# Refining a minibinder against aminoglycoside N(6')-acetyltransferase type 1

The target is aminoglycoside N(6')-acetyltransferase type 1 from Opitutaceae.

Target sequence: MSNFQIRAATPEDDASWMRLRKALWPDCSPDRFAVERELYQRCAGVIALAFDENNHAFGFAEVTIRREHVSGSRHDVIPYLEGWYVDPLRQGEGVGRALIDFVSDWARSAGYTELASDTELENVLSQHAHKRLGFREVERVVSFIKDLDE

Starting binder: MDERVREVLREFREEFSRAKTQEEVDEVARSLLEFIREEFEDDEEAADILYQFLLRFIQKARR

Here is the predicted structure of the unmutated complex.
């Protein structure tokens, strides 16, 4: 039986949040986390954590408010899902959906009507998960640089 | 937007364009965070714009 609880993170959750972020982004340094933590404290958004019955965090979703145009959006200020992770041992229990529901409800309560996200072209599982949860694909991007040295 | 803020954003973009490794990106981010804190402590609106830019750039560099 899948028992878990979703809630917004508090400062006391920083160690759990850092651990989960490291699982999602292994190359993120502790110095980088410290900078991002301070920026999150100064900027709007929400961090949602999934906890088991023993108050162990095993999943999270990060949402920031982006002040830029996002393809397919009707707005110039939009909540953006920056990170979304569930411990592999707990996947398939509806936790990922519960995290998205939580941050979607948060965004609705704050007056937003859209939630944006992105994932890599190679990450087919994430693409399918997004579509299953009601995101619609609005673009695929390949980026180029031409070096114009003097 | 404030002209000083525009100039600082241009400088931020230049600083990050010179960073070649993740460690260099993190070092630039830390110094720019301190810069905003020190130079814009009395201008919350301008500081918010700069913090939002820094956060966005750092997240874009995350991989």
């Amino acid at each position: 039986m899948s028992n878990f609880q979703i809630r917004a993170a508090t400062p006391e959750d920083d160690a759990s949040w850092m651990r989960l972020r490291k699982a999602l982004w292994p190359d993120c340094s502790p110095d980088r986390f410290a900078v991002e933590r301070e920026l999150y404290q100064r900027c709007a958004g929400v961090i949602a954590l999934a906890f088991d019955e023993n108050n162990h965090a095993f999943g999270f979703a990060e949402v920031t408010i982006r002040r830029e145009h996002v393809s397919g959006s009707r707005h110039d200020v939009i909540p953006y899902l920056e990170g979304w992770y569930v411990d592999p041992l707990r996947q398939g229990e509806g936790v990922g959906r519960a995290l998205i529901d939580f941050v979607s409800d948060w965004a609705r309560s704050a007056g937003y009507t859209e939630l944006a996200s992105d994932t890599e072209l190679e990450n087919v599982l994430s693409q399918h998960a997004h579509k299953r949860l009601g995101f619609r694909e609005v673009e695929r991007v390949v980026s180029f640089i031409k070096d114009l040295d003097e | 937007m404030d002209e000083r803020v525009r100039e600082v954003l241009r400088e931020f973009r230049e600083e990050f364009s010179r960073a070649k490794t993740q460690e260099e990106v993190d070092e630039v981010a830390r110094s720019l965070l301190e810069f905003i804190r020190e130079e814009f402590e009395d201008d919350e609106e301008a500081a918010d714009i700069l913090y939002q830019f820094l956060l966005r750039f750092i997240q874009k560099a995350r991989r």

Every structure and binding outcome here is a computed prediction rather than a measurement.

## 1. Y51R

Problem: Tyr51, in the binder's third helix, rests against the target's Leu39 and Arg42 and hydrogen-bonds to the latter. With Y51R, would the binder be predicted to hold on more firmly?

Solution: No, less firmly. Arg51 reaches the same residues but loses the hydrogen bond and brings positive charge beside the target's Arg42, so repulsion is a likely cause. The binder's Asp48 also loses its salt bridge to the target's Arg67. The starting design remains the running best.

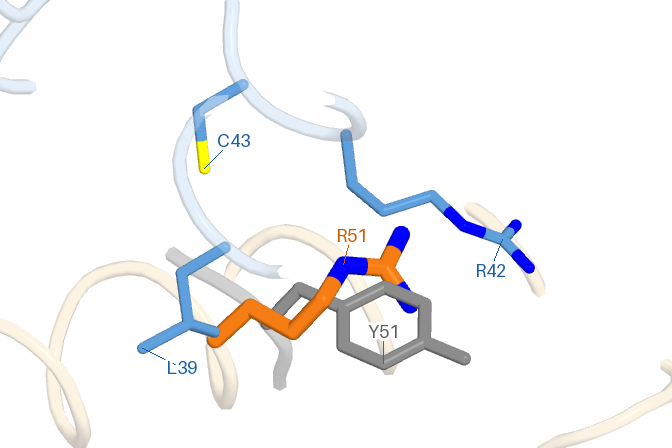
Y51R near the target's Leu39, Arg42 and Cys43, with the old side chain gray, the new one orange and target residues blue. These views use one predicted model apiece and draw its polar contacts as dashes; the description keeps to bonds found in a majority of the models.

## 2. L33R and D48E

Problem: The binder's Leu33, in the second helix, lies against the target's Val35, Glu38 and Leu39, while its Asp48, in the third, pairs with the target's Arg67. Is the L33R, D48E variant a weaker or stronger predicted partner?

Solution: Much weaker, it appears. No reliable bound arrangement emerges, so new contacts cannot be read. A charge may suit the largely hydrophobic patch under position 33 poorly, but either substitution could be responsible.

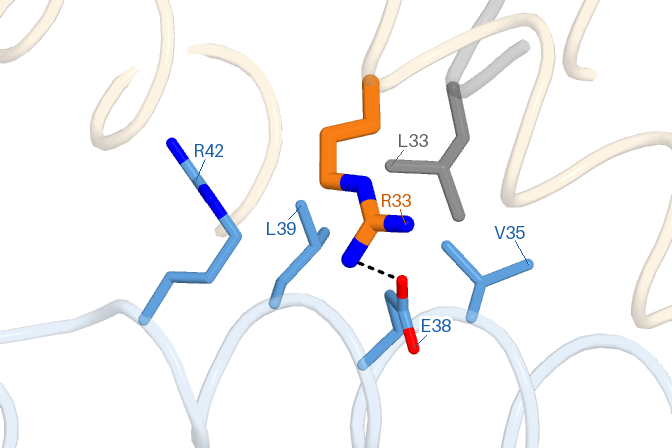
L33R with the target's Val35, Glu38, Leu39 and Arg42.

## 3. R37K and Y51R

Problem: The binder's Arg37, in the second helix, forms a salt bridge with the target's Glu38 but sits near the like-charged Arg42, which the binder's Tyr51 contacts. Does combining R37K with Y51R affect predicted binding?

Solution: It seems to: binding weakens. Lys37 keeps the salt bridge and avoids the target's Arg42, but Arg51 again puts a positive charge there. Since Y51R also does worse alone, it is the likelier culprit.

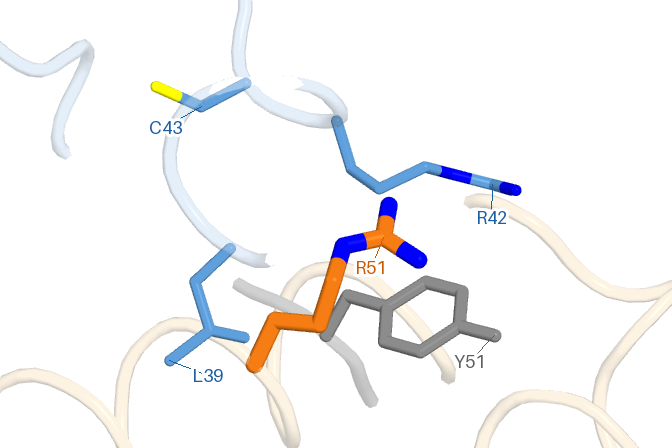
Y51R beside the target's Leu39, Arg42 and Cys43.

## 4. Q59M

Problem: Gln59, late in the binder's third helix, hydrogen-bonds to the target's Tyr40 and leans on Glu82. Characterise the predicted outcome of Q59M.

Solution: Improved binding. Met59 gives up the hydrogen bond but nestles among the target's Glu36, Tyr40 and Glu82. The binder's Arg62 gains a salt bridge to the target's Glu62 and a hydrogen bond to the Glu82 backbone, and the binder's Arg56 bonds to the target's Arg67 backbone. A closer fit probably helps these neighbours settle. Q59M joins the running best.

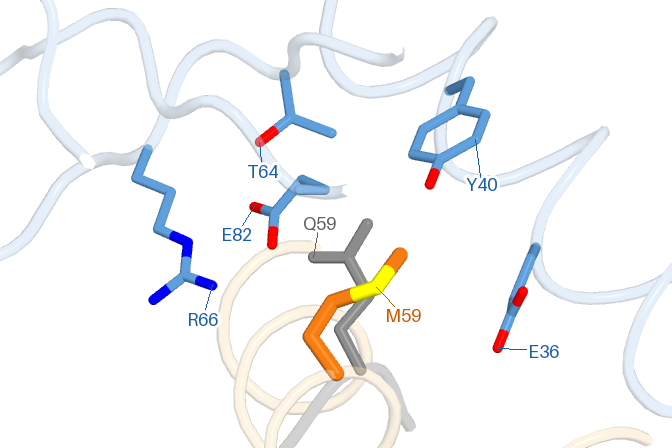
Q59M among the target's Glu36, Tyr40, Thr64, Arg66 and Glu82.

## 5. I58A and R62D

Problem: Ile58, in the binder's third helix, touches the target's Arg32 and Glu36. Arg62, in the binder's tail, lies on the target's Trp25, pairs with Glu36 and Glu62, and bonds to the Glu82 backbone. Would I58A with R62D give a firmer predicted hold?

Solution: No, a far looser one. Ala58 offers only a backbone hydrogen bond to the target's Arg32, and Asp62 finds no lasting contact. The target's glutamates presumably repel aspartate, though lost bulk at position 58 may also matter.

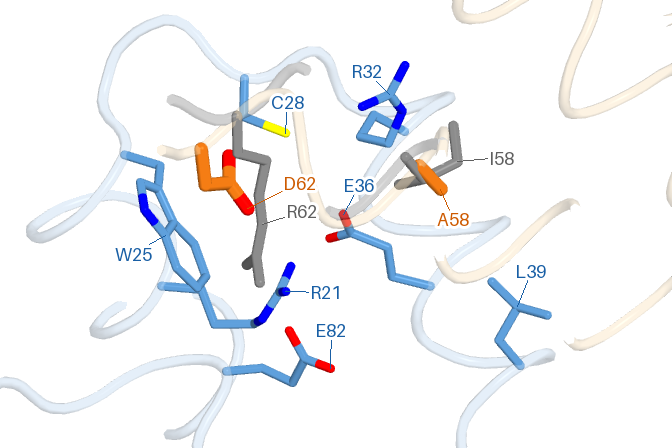
R62D and I58A with the target's Arg21, Trp25, Arg32, Glu36 and Glu82.

## 6. L33Y and R63Q

Problem: The binder's Leu33 now touches the target's Val35 and Glu38, and its terminal Arg63 pairs with the target's Asp118. Is the L33Y, R63Q variant modelled as a weaker or stronger partner?

Solution: Far weaker, it appears. Tyr33 hydrogen-bonds to the target's Glu38, but the binder's Arg37 loses its salt bridge to that residue, and Gln63 makes no stable contact. Tyrosine may compete with Arg37, although the loss of the terminal arginine could equally be to blame.

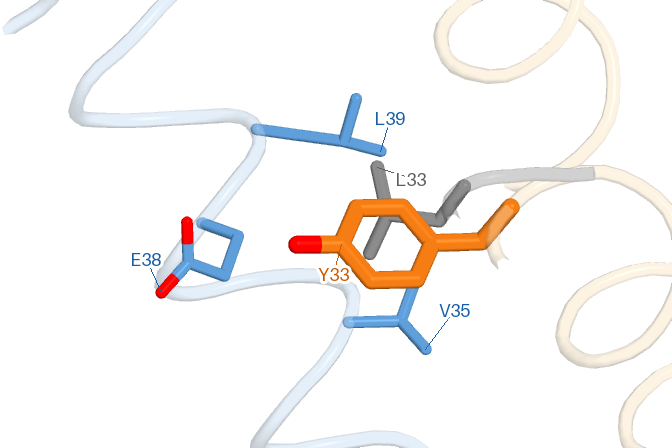
L33Y against the target's Val35, Glu38 and Leu39.

## 7. L33V and R62K

Problem: The binder's Leu33 covers the target's Val35 and Glu38, while its Arg62 bridges the target's Glu36 and Glu62. Do L33V and R62K together affect computed binding?

Solution: They seem to: binding weakens. Val33 keeps leucine's partners, but Lys62 only grazes the target's Trp25 and Glu82, and its salt bridges are gone. Charge alone may be insufficient here, since lysine lacks arginine's broad, flat bonding group. Valine's share is unknown.

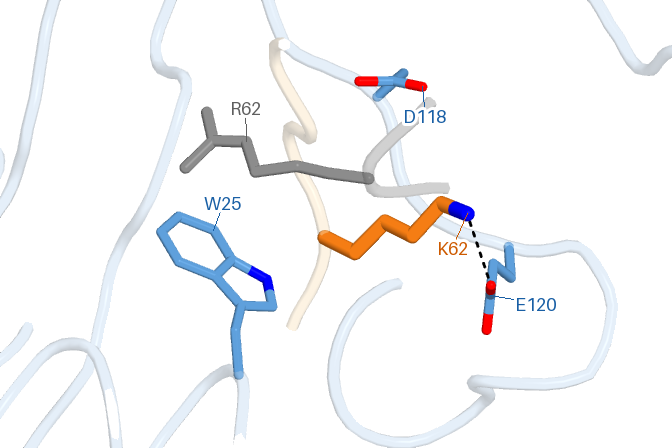
R62K with the target's Trp25, Asp118 and Glu120, the old binder overlaid on the new pose.

## 8. Q22M and L55F

Problem: Gln22, in the binder's second helix, just brushes the target's Arg32. Leu55, midway along the third, sits against the target's Cys43 and Thr64. What is the computed outcome of Q22M with L55F?

Solution: Severely impaired binding. Met22 remains peripheral, while Phe55 meets the target's Leu39, Tyr40 and Thr64. The binder's Gln52 loses its hold on the target's Arg66 and Arg67, suggesting that the bulky ring displaces the helix, though the substitutions are not tested separately.

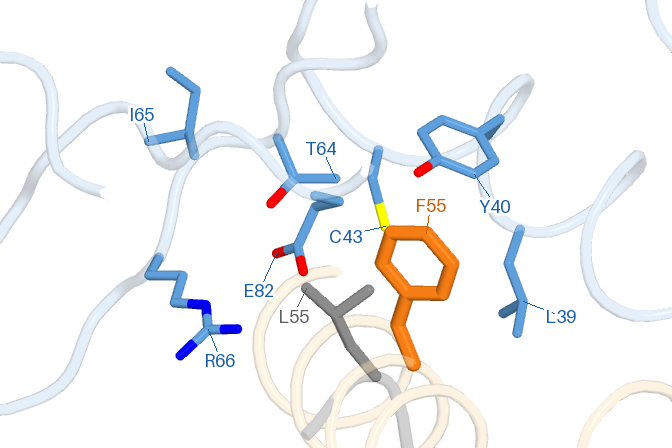
L55F among the target's Leu39, Tyr40, Cys43, Thr64 and Glu82.

## 9. L33Y and M59H

Problem: The binder's Leu33 rests on the target's Val35 and Glu38, and its Met59 on the target's Glu36, Tyr40 and Glu82. With L33Y and M59H, would the modelled binder grip more firmly?

Solution: No, much less firmly. Tyr33 hydrogen-bonds to the target's Glu38 and Arg42, and His59 to the target's Tyr40 and Glu82. Yet the binder's Arg37 again loses its salt bridge, and its Gln52 loses contacts too. That repeated loss casts suspicion on tyrosine and leaves histidine's effect open.

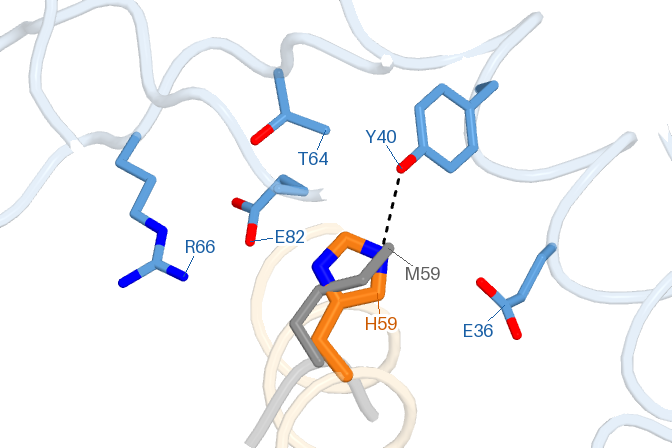
M59H with the target's Glu36, Tyr40, Thr64, Arg66 and Glu82.

## 10. R30I and R56Y

Problem: Arg30, in the binder's second helix, pairs with the target's Asp31. Arg56, in the third, pairs with the target's Glu68 and bonds to the Arg67 backbone. Is the R30I, R56Y variant expected to be a weaker or stronger partner?

Solution: Weaker, it appears. Both salt bridges go. Ile30 still rests against the target's Asp31, whereas Tyr56 hardly reaches Glu68. Losing the grip on that target loop is a plausible cost, though neither substitution is isolated.

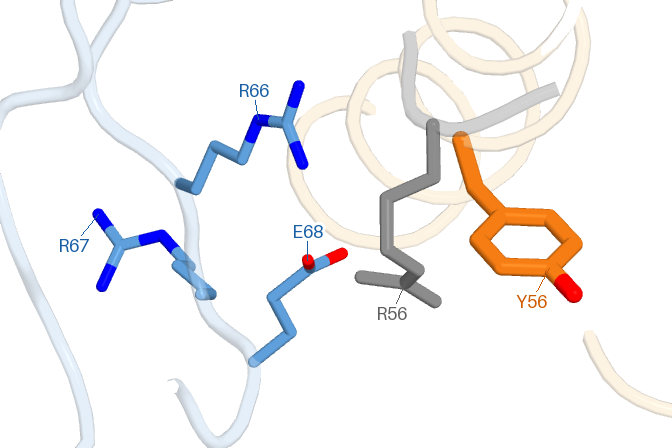
R56Y beside the target's Arg66, Arg67 and Glu68.

## 11. I58L and M59H

Problem: The binder's Ile58 lies against the target's Arg32 and Glu36, and its Met59 against the target's Glu36, Tyr40 and Glu82. Does pairing I58L with M59H affect predicted binding?

Solution: It seems to: binding improves. Leu58 keeps the same partners, while His59 now hydrogen-bonds to the target's Glu82 and Asp118. Histidine may suit this acidic pair, but it adopts different contacts in variant 9, so its value probably depends on context. Both substitutions join the running best and share the credit.

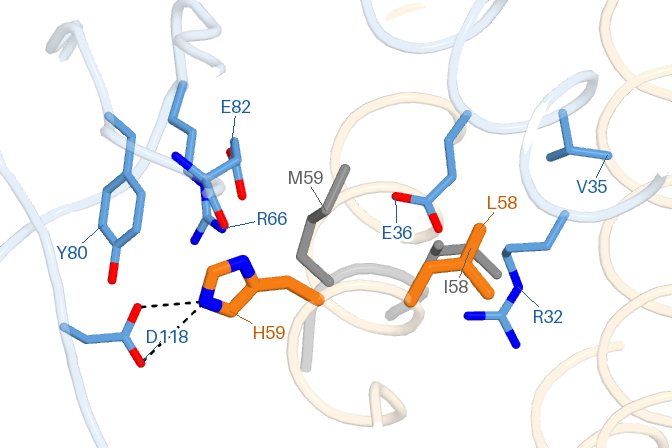
M59H and I58L with the target's Arg32, Glu36, Glu82 and Asp118.

## 12. D26Q and R62A

Problem: Asp26, in the binder's second helix, hydrogen-bonds to the target's Ser29 and pairs with Arg32. The binder's Arg62 keeps its salt bridges and now also bonds to the target's Tyr40. Characterise the modelled outcome of D26Q with R62A.

Solution: Greatly impaired binding. Gln26 merely leans on the target's Arg32, and Ala62 makes only backbone hydrogen bonds, to the target's Asp118 and Thr119. Both positions lose charge pairing, which likely explains the decline.

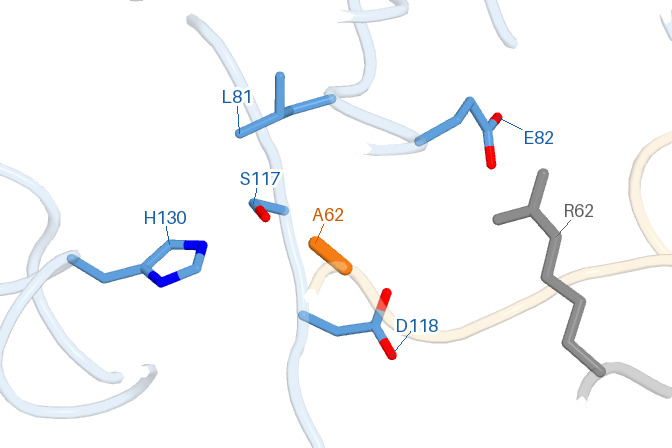
R62A near the target's Leu81, Glu82, Ser117, Asp118 and His130, the old binder overlaid on the new pose.

## 13. D26E and L55A

Problem: The binder's Asp26 engages the target's Ser29 and Arg32, and its Leu55 now nestles among the target's Leu39, Tyr40, Cys43, Thr64 and Glu82. Would D26E with L55A make the predicted hold firmer?

Solution: No, far less firm, and the complex cannot be placed with confidence. Alanine would probably leave a cavity where leucine sits. Glutamate preserves the charge, but its extra length could also contribute.

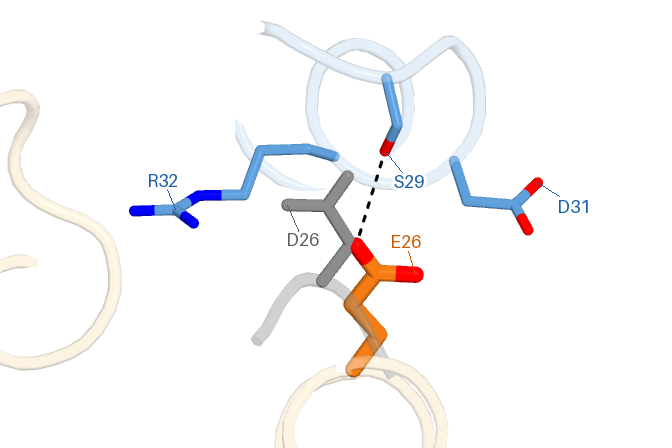
D26E with the target's Ser29, Asp31 and Arg32.

## 14. R30L and L55T

Problem: The binder's Arg30 pairs with the target's Asp31, and its Leu55 fills the hollow around the target's Leu39, Tyr40 and Cys43. Is the R30L, L55T variant a weaker or stronger partner in the prediction?

Solution: Much weaker, it appears. Leu30 turns to the target's Val35, and Thr55 scarcely reaches Leu39 and Cys43. The binder's Asp48 and Gln52 also lose contacts with the target's Ile65 to Arg67 stretch. Threonine seems too small and polar for the hollow, though R30L may add to the loss.

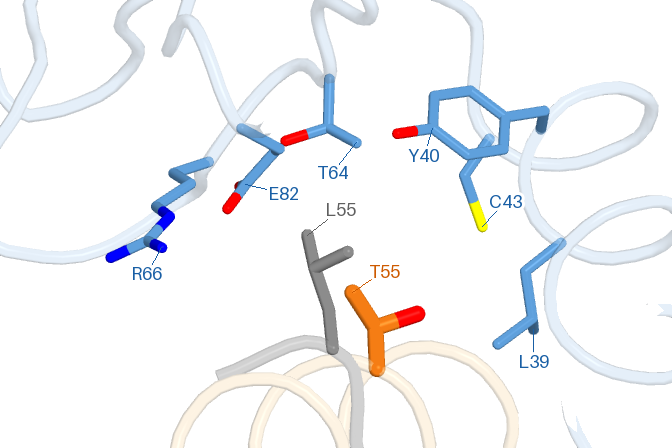
L55T among the target's Leu39, Tyr40, Cys43, Thr64, Arg66 and Glu82.

## 15. L54I and L58M

Problem: In the binder's third helix, Leu54 touches the target's Leu39, and Leu58 touches the target's Arg32 and Glu36. Do L54I and L58M affect computed binding?

Solution: They seem to: binding weakens sharply. Ile54 still meets the target's Leu39, while Met58 keeps Arg32 but loses Glu36. The binder's Arg62 also drops its bond to the target's Glu82 backbone. Exact shape may matter here, but these modest shifts do not fully explain so large a decline.

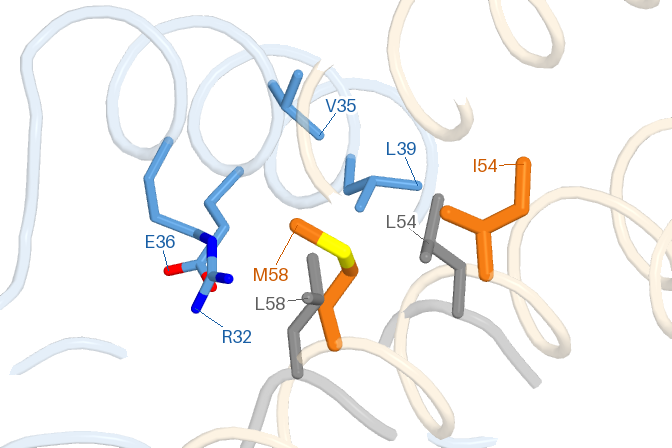
L58M and L54I against the target's Arg32, Val35, Glu36 and Leu39.

## 16. R30V and Y51I

Problem: The binder's Arg30 pairs with the target's Asp31, and its Tyr51 rests on the target's Leu39 and hydrogen-bonds to Arg42. What is the predicted outcome of R30V with Y51I?

Solution: Improved binding. Val30 lies against the target's Asp31, and Ile51 against the target's Leu39 and Arg42, so the salt bridge and hydrogen bond both look dispensable. Isoleucine may cover this patch without the repulsion that arginine brings, but the contacts do not show which substitution helps. Both join the running best.

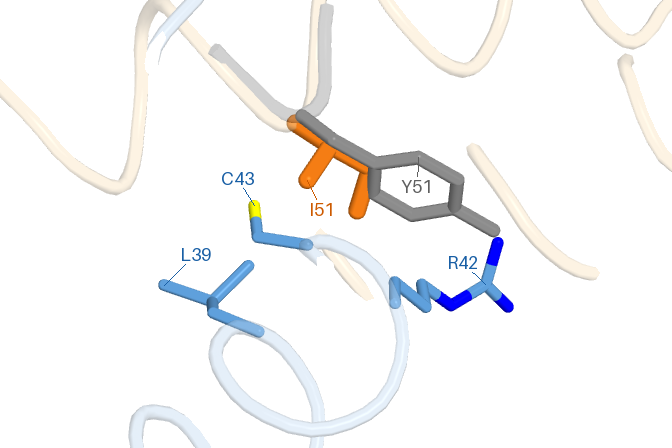
Y51I beside the target's Leu39, Arg42 and Cys43.

## 17. L54Y

Problem: The binder's Leu54 sits against the target's Leu39. With L54Y, would the binder be expected to hold on more firmly?

Solution: No, far less firmly. Tyr54 keeps that contact and adds hydrogen bonds to the target's Arg32 and Glu36. However, the binder's Gln22 loses its bond to the target's Arg32, the binder's Asp26 shifts on the target's Ser29, and the binder's Leu33 leaves the target's Glu38. The larger ring probably disturbs the second helix, costing more than its new bonds return.

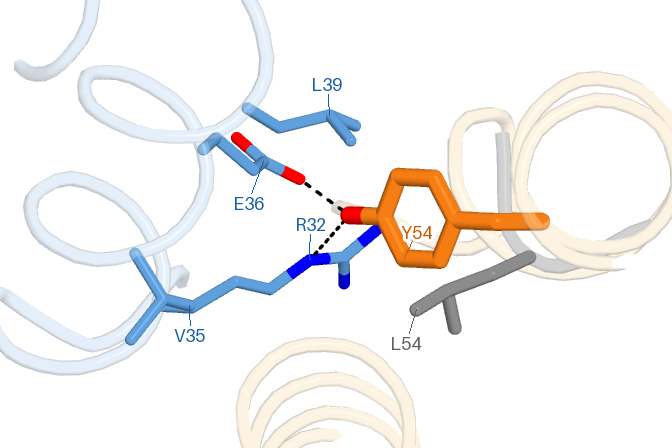
L54Y with the target's Arg32, Val35, Glu36 and Leu39.

## What this target wants from a binder

The overall best is variant 16, carrying R30V, Y51I, I58L and Q59H, the last reached by way of methionine. It is predicted to bind far better than the start, with a confidently modelled interface.

Final binder: MDERVREVLREFREEFSRAKTQEEVDEVAVSLLEFIREEFEDDEEAADILIQFLLRFLHKARR

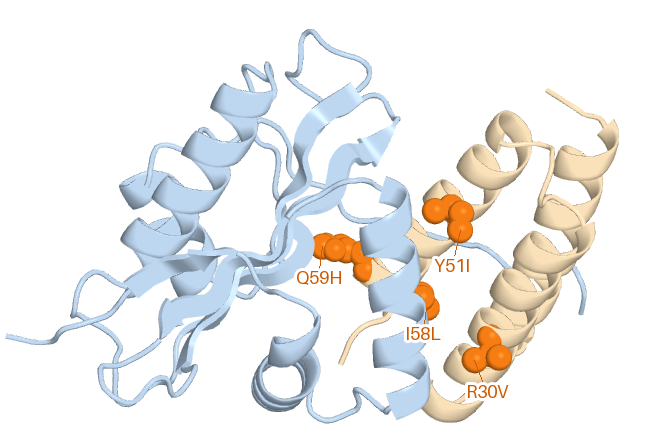
The whole final complex, with the target pale blue, the binder pale orange and side chains that differ from the start as orange spheres.

The predictions favor medium-sized hydrophobic side chains along the target's helix from Arg32 to Cys43: leucine at binder positions 33, 54, 55 and 58, with isoleucine at 51 and valine at 30. Shape seems important, since every variant that replaces Leu33, Leu54 or Leu55 does worse, although most carry a second substitution.

Around this core, they favor keeping the binder's Arg62 by the target's Trp25, Glu36 and Glu62. At binder position 59, methionine helps, and histidine accompanied by Leu58 does better still, reaching the target's Glu82 and Asp118. The binder's Asp26, Arg37, Asp48 and Arg56 retain salt bridges to the target's Arg32, Glu38, Arg67 and Glu68, respectively, though their individual worth is untested.

The predictions most directly disfavor arginine at binder position 51, beside the target's Arg42, and tyrosine at 54. Paired substitutions also argue against tyrosine at 33, larger or smaller side chains at 55, and replacing Arg62, even with lysine. A new hydrogen bond is favored only when the surrounding fit survives.